User: The target is a nucleotidyl transferase of the AbiEii/AbiGii toxin family, from Tumebacillus.

Target sequence: MLDGALLSIAKAFTNQEIIWGVGGSRLLLAHGIVHEARDLDLLIAESSVLHADRVLQTLGAGGVGVVKAPFCSRYFAQYRVQHADVDLIGGYRIAHEAGVYEQAFSAASLSGSILLDRTEIPLSALEDWYVTYQLYPAKAEKAAQIEAYFVKNGSRRPELLRRALQGELPERVRVRIQRLLVQLS

Starting binder: FEEEYEEKEELLAELEDEDLREEMREQFERYMDAVGEQDDPELRKEQFEFYFKLFVKEVRELIEEESR

Folding the sequences together gives this model.
């Protein structure tokens, strides 16, 4: 059911020069970190936002919505596609105790893919979600699960963790990322 | 936002494809409605500026494609 909507979205985005990637629980599911996903979180490059919105409007109801604290992303939209809830997020930003963290998303932010019914589904990077899940208390368990995954399997994109250290992070998150990078080196 | 709305209409008028022009106008209007509902005035300003910059860039690219 969730994957039916994801497949339709991926087919519609194919060959449209849309730079996007699956995040959230479906990304974690793809790596075996969780056992189910109930909605879709899609990251999108800022340059692709307008085109992706127009495409998604043909697939389901929804559109640009109000972003809620602590999030302050530049673009946030919600759609209902084939009974699945889909969030589209561009210019990701989240406020925290020490400031605001901004996460750039571009083709360089993609890390791997999965294949659904012969359609390639681009994935965002676990490294980026490891960082952002630490900034939102409700996601502390998911941050720990990703960390355990990295300890066991390594990080495919450690440079994304180093990039995050260039951003405005609380000291607790900065130290945690630095410790992980030492552990994996 | 008054100067930006005038610029938006002038730019859309340069698109020859009427269906595309109306599609872009509708998208702009939906986004502006959502931005207007944002409670935080600083975030509202940032989101407007972000969207407007992208809209102008995309419409200019579409106009350029029509001229090829």

Expert: The structures and binding effects described here, however plausible, are predictions and not measurements.

User: I'm thinking about Y31R/L54I/E58D for the binder. Worth it?

Expert: Probably not; binding is predicted to fall sharply, so the starting design remains the baseline. There, binder Y31 rests against target V64 and Y75 and hydrogen-bonds to the R74 backbone. Binder L54 touches target E46, while binder E58 meets target L50 and forms a salt bridge with R54. The variant has no reliable docked arrangement. A charge beside V64 may be costly, but no substitution is isolated.

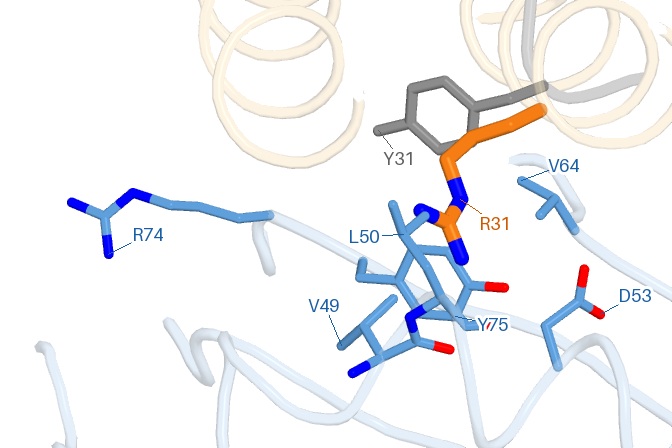
Y31R laid onto the baseline pose near target L50, V64, R74 and Y75, with the old side chain gray, the new one orange and target residues blue. Dashes in these pictures mark polar contacts in a single prediction; some don't hold up in repeat predictions, and the text doesn't count them.

User: Predict the outcome of M24S/L43F/E58L on complex formation.

Expert: Complex formation is predicted to be favoured, and this becomes the baseline. In helix 2, binder S24 hydrogen-bonds to target R54, which methionine only leaned against. In helix 3, F43 keeps leucine's contact with target C72 and reaches V67. Binder L58 gives up the salt bridge but nestles against target L50, H51 and R54. Broader nonpolar contact may outweigh the backbone hydrogen bonds lost by binder Y31 and Q47, though the credit is shared.

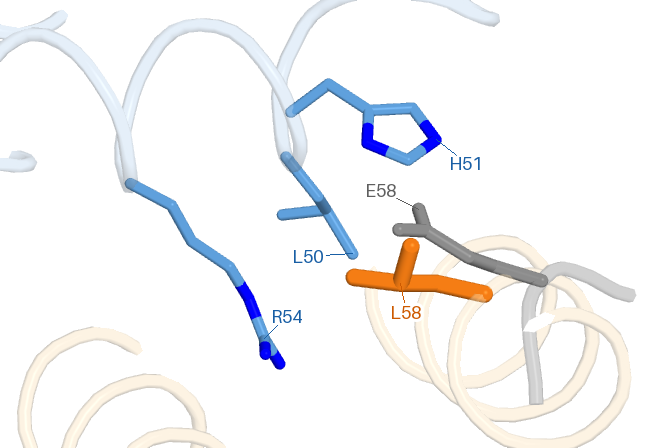
E58L beside target L50, H51 and R54.

User: Is the F55L variant predicted to bind more strongly?

Expert: No, it appears to bind more weakly, and is dropped. Binder F55 only grazes target L50, whereas leucine sits against it. Binder Y31 and Y51 also gain hydrogen bonds, while L58 loses target H51. These contacts don't explain the decline; perhaps the ring supports the binder's own core.

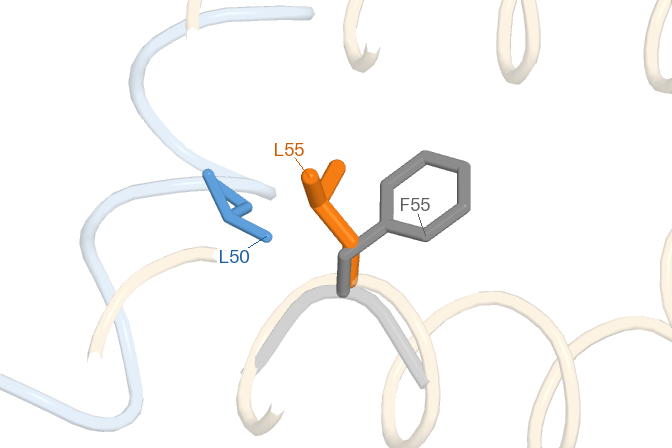
F55L beside target L50.

User: What is the expected binding outcome of E46L/L54F?

Expert: Probably much diminished binding, so the baseline stays. Binder E46 forms salt bridges with target R74 and R93, and binder L54 now lies against target L50. With both replaced, no dependable pose emerges. Leucine cannot pair with arginines, and phenylalanine may crowd the interface; either could be responsible.

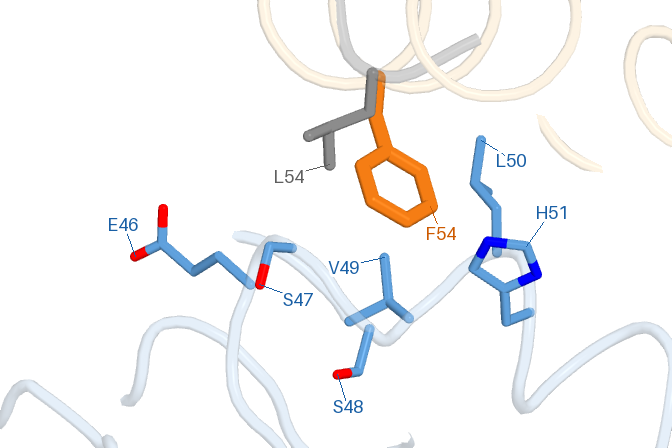
L54F laid onto the baseline pose near target E46, V49 and L50.

User: If the binder carried L54F/L62K, would binding get stronger?

Expert: No, it is predicted to weaken greatly, again without a trustworthy pose, and the pair is discarded. In the baseline, binder L54 contacts target L50, and binder L62 just brushes target R54. The recurrence casts suspicion on L54F, but lysine could also repel that arginine.

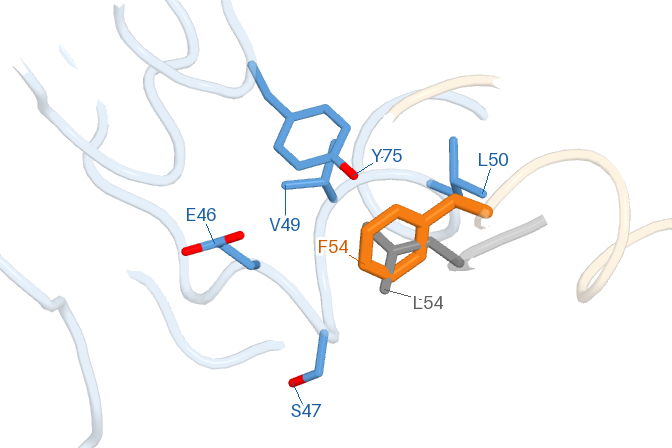
L54F near target E46, V49, L50 and Y75.

User: With L62V, does the binder become less sticky toward the target?

Expert: Yes, far less sticky in the prediction, so leucine stays. Valine loses the faint contact with target R54, and that arginine also loses its salt bridge to binder E23 and its contact with binder L58. Shorter, β-branched valine suits helices less well, and may unsettle the residues gathered around R54.

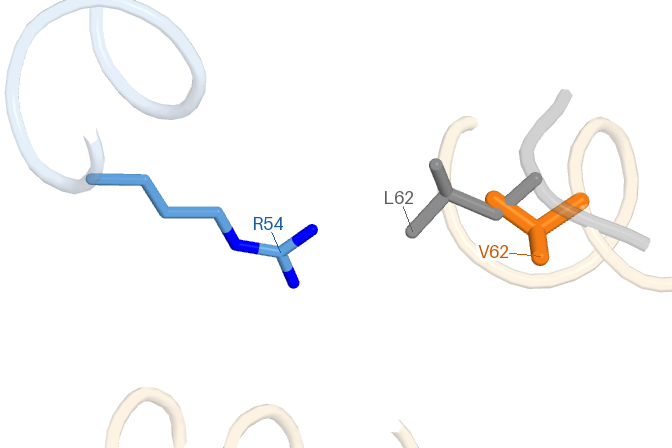
L62V near target R54.

User: How about Y31I/E37R? Worth it?

Expert: Probably, yes. A gain in binding is predicted, making this the new baseline. Binder I31 touches target V64, as tyrosine did. Binder E37 rested on target V66, while R37 only skims V64 and V66. Elsewhere, binder Q38 and Y51 gain hydrogen bonds to the backbones of target G65 and R74. A smaller residue at 31 may let the binder settle closer to this loop, though the substitutions aren't separated.

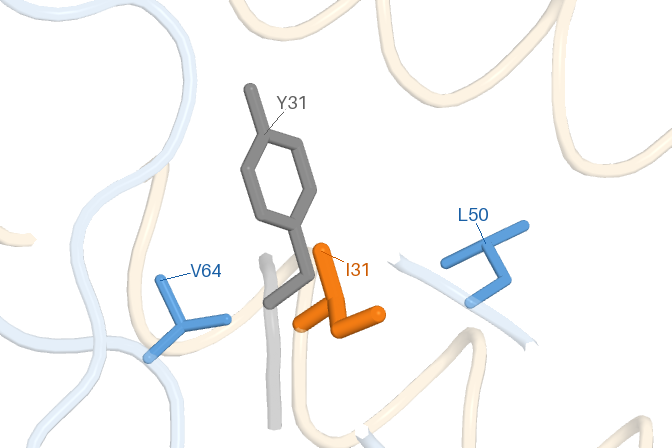
Y31I beside target L50 and V64.

User: Predict what Q27D/Y51L does to complex formation.

Expert: It is predicted to be strongly disfavoured, and the baseline holds. Binder Q27 lies against target L50 and R54, hydrogen-bonding to D53, R54 and the L50 backbone. Aspartate has only a salt bridge to R54; it cannot donate hydrogen bonds and may repel D53. Binder L51 still touches target Y75 but loses tyrosine's bond to the R74 backbone, and binder S24 loses its bond to R54. New nonpolar contacts from binder I31 and F50 apparently cannot compensate.

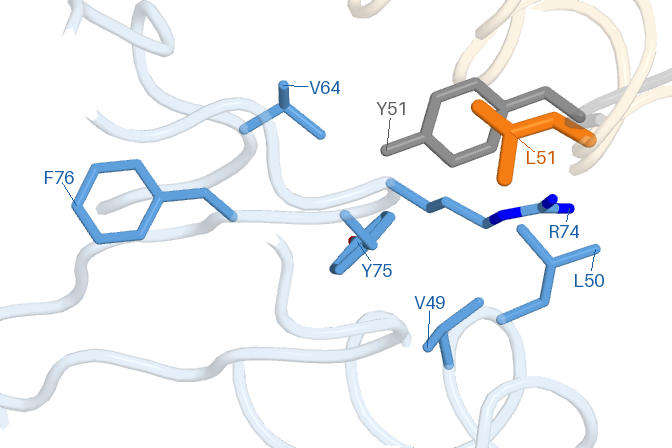
Y51L near target V64, R74 and Y75.

User: Is I31L predicted to bind the target more strongly?

Expert: Yes, it appears to bind more strongly, and it becomes the baseline. Where isoleucine meets only target V64, leucine spans V64 and L50. Binder R37 settles on target V66 and binder Y51 on V64, although Q38 loses its bond to target G65. The side chains are equal in size, so leucine's shape probably fits this hydrophobic patch better, perhaps helped by its preference for helices.

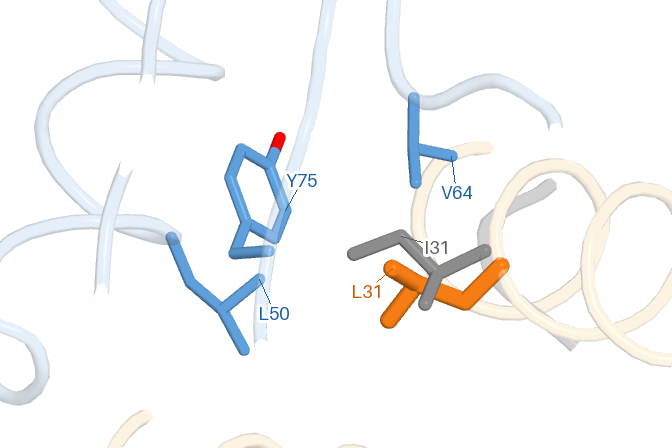
I31L beside target L50, V64 and Y75.

User: What binding outcome is expected for D19A/L62M?

Expert: Probably unchanged binding, so neither is kept. Binder position 19 makes no lasting target contact with either residue. M62 lies more fully against target R54 than leucine does, without evident benefit. Unlike valine, methionine may be long and helix-friendly enough to stand in for leucine.

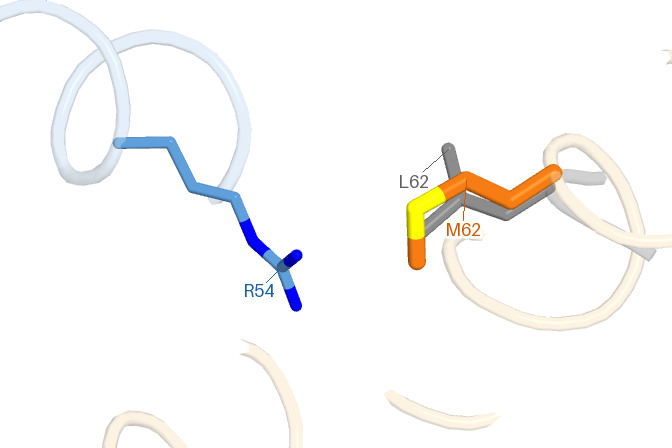
L62M beside target R54.

User: Would binding get stronger if the binder carried F50L?

Expert: No, it is predicted to stay about the same, and F50 is retained. Both side chains lie against target E46 and R74, suggesting that an aromatic ring is unnecessary. Binder E46 regains a salt bridge to target R74, while binder Q38 slips off V66.

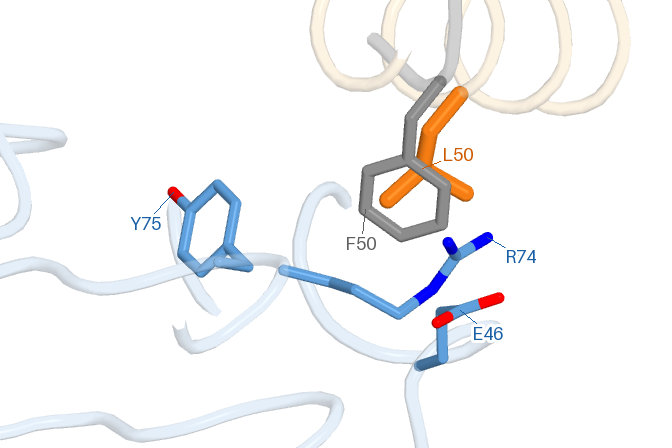
F50L near target E46, R74 and Y75.

User: Does R25Q make the binder less sticky?

Expert: No, it is modelled as equally sticky, and the baseline stands. Although binder position 25 is in helix 2, neither side chain holds a target contact, which probably explains why the charge matters little.

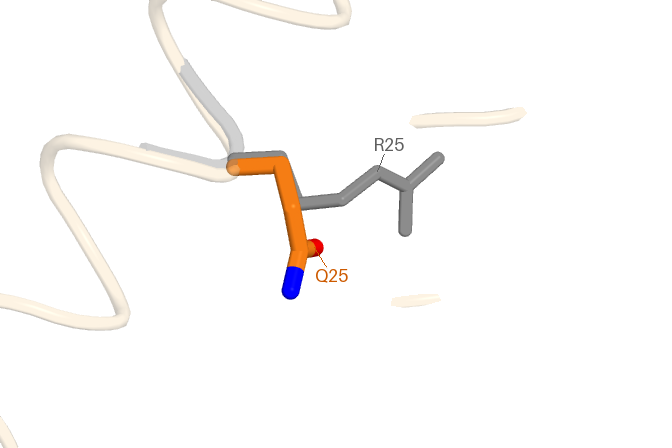
R25Q, with no target residue close enough to be drawn.

User: I'm considering Q38I. Worth it?

Expert: Not for binding; no change is expected, so Q38 stays. From its loop, binder Q38 touches target V66 and hydrogen-bonds to the V67 backbone. Isoleucine loses that bond and scarcely reaches V66. A new bond from binder Q47 to the target R74 backbone may offset this.

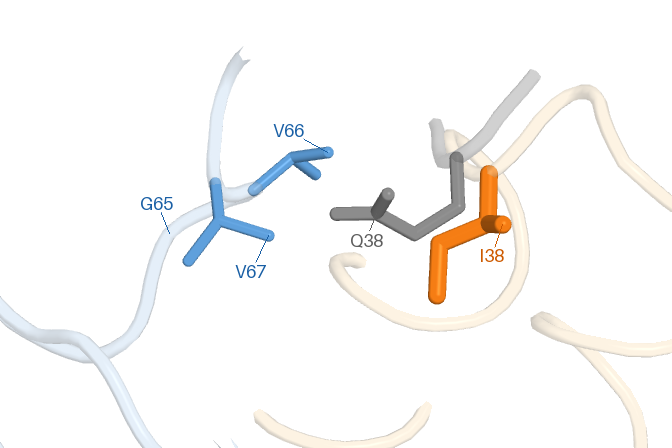
Q38I beside target G65, V66 and V67.

User: Predict the effect of K53D/L62M on complex formation.

Expert: It is predicted to be unaffected, and the pair isn't carried forward. Binder position 53 has no stable target contact before or after the charge reversal. M62 again rests against target R54, with no apparent advantage over leucine's lighter touch.

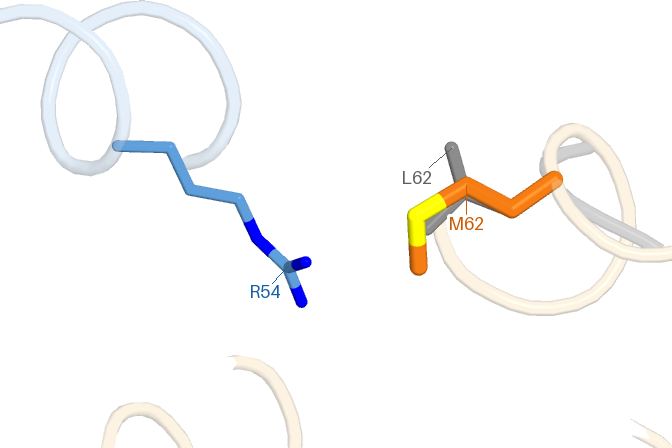
L62M near target R54.

User: Is Y5R predicted to bind more strongly?

Expert: No, it appears comparable, leaving the baseline as it is. Binder position 5, in helix 1, stays clear of the target with either residue. Binder Q38 loses its contact with target V66, apparently at little cost.

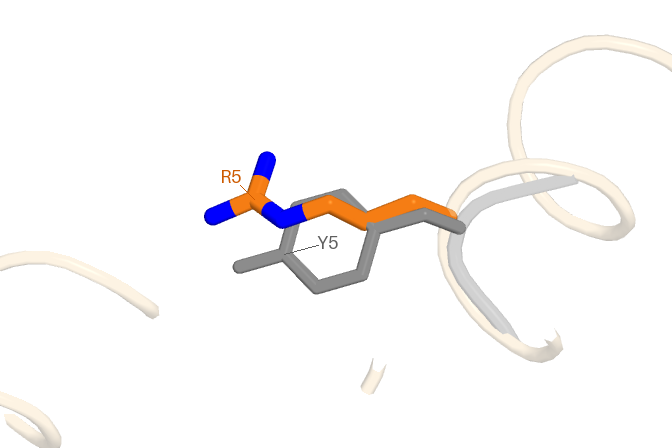
Y5R, with no target residue near enough to be drawn.

User: Which design comes out best, and what does this target want?

Expert: The best carries M24S/Y31L/E37R/L43F/E58L and is predicted to bind far better than the start, with a confidently modelled interface.

Its sequence: FEEEYEEKEELLAELEDEDLREESREQFERLMDAVGRQDDPEFRKEQFEFYFKLFVKLVRELIEEESR

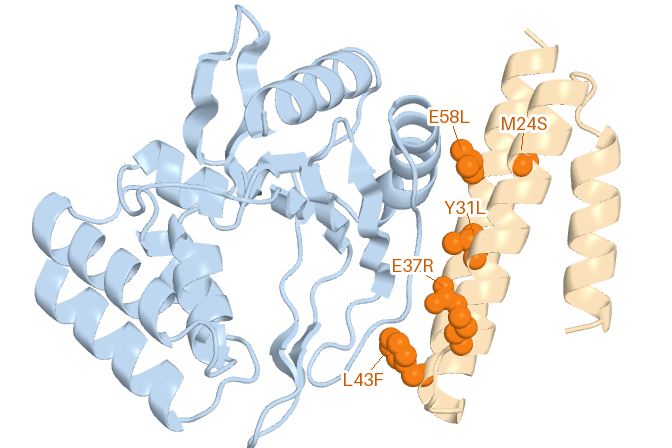
The whole final complex, with the target pale blue, the binder pale orange and side chains that differ from the start as orange spheres.

The predictions favor nonpolar cover for target L50 and V64, from binder L31, A34, Y51, L54 and L58, with leucine beating isoleucine at 31. Binder F43 covers target V67 and C72, and position 50 accepts phenylalanine or leucine against target E46 and R74.

They also favor polar partners for the target's charges: binder E23, S24 and Q27 around R54, Q27 and R30 at D53, and binder E46 at R93. Binder positions 5, 19, 25, 38 and 53 tolerate the substitutions tried.

The clearest things to avoid are L62V and F55L, each predicted to weaken binding alone, so even lightly touching residues can matter; position 62 seems to need a long nonpolar side chain such as leucine or methionine. Replacing binder Q27, E46, Y51 or L54, or introducing Y31R, E58D or L62K, also looks risky, though those large predicted losses all come from combined substitutions.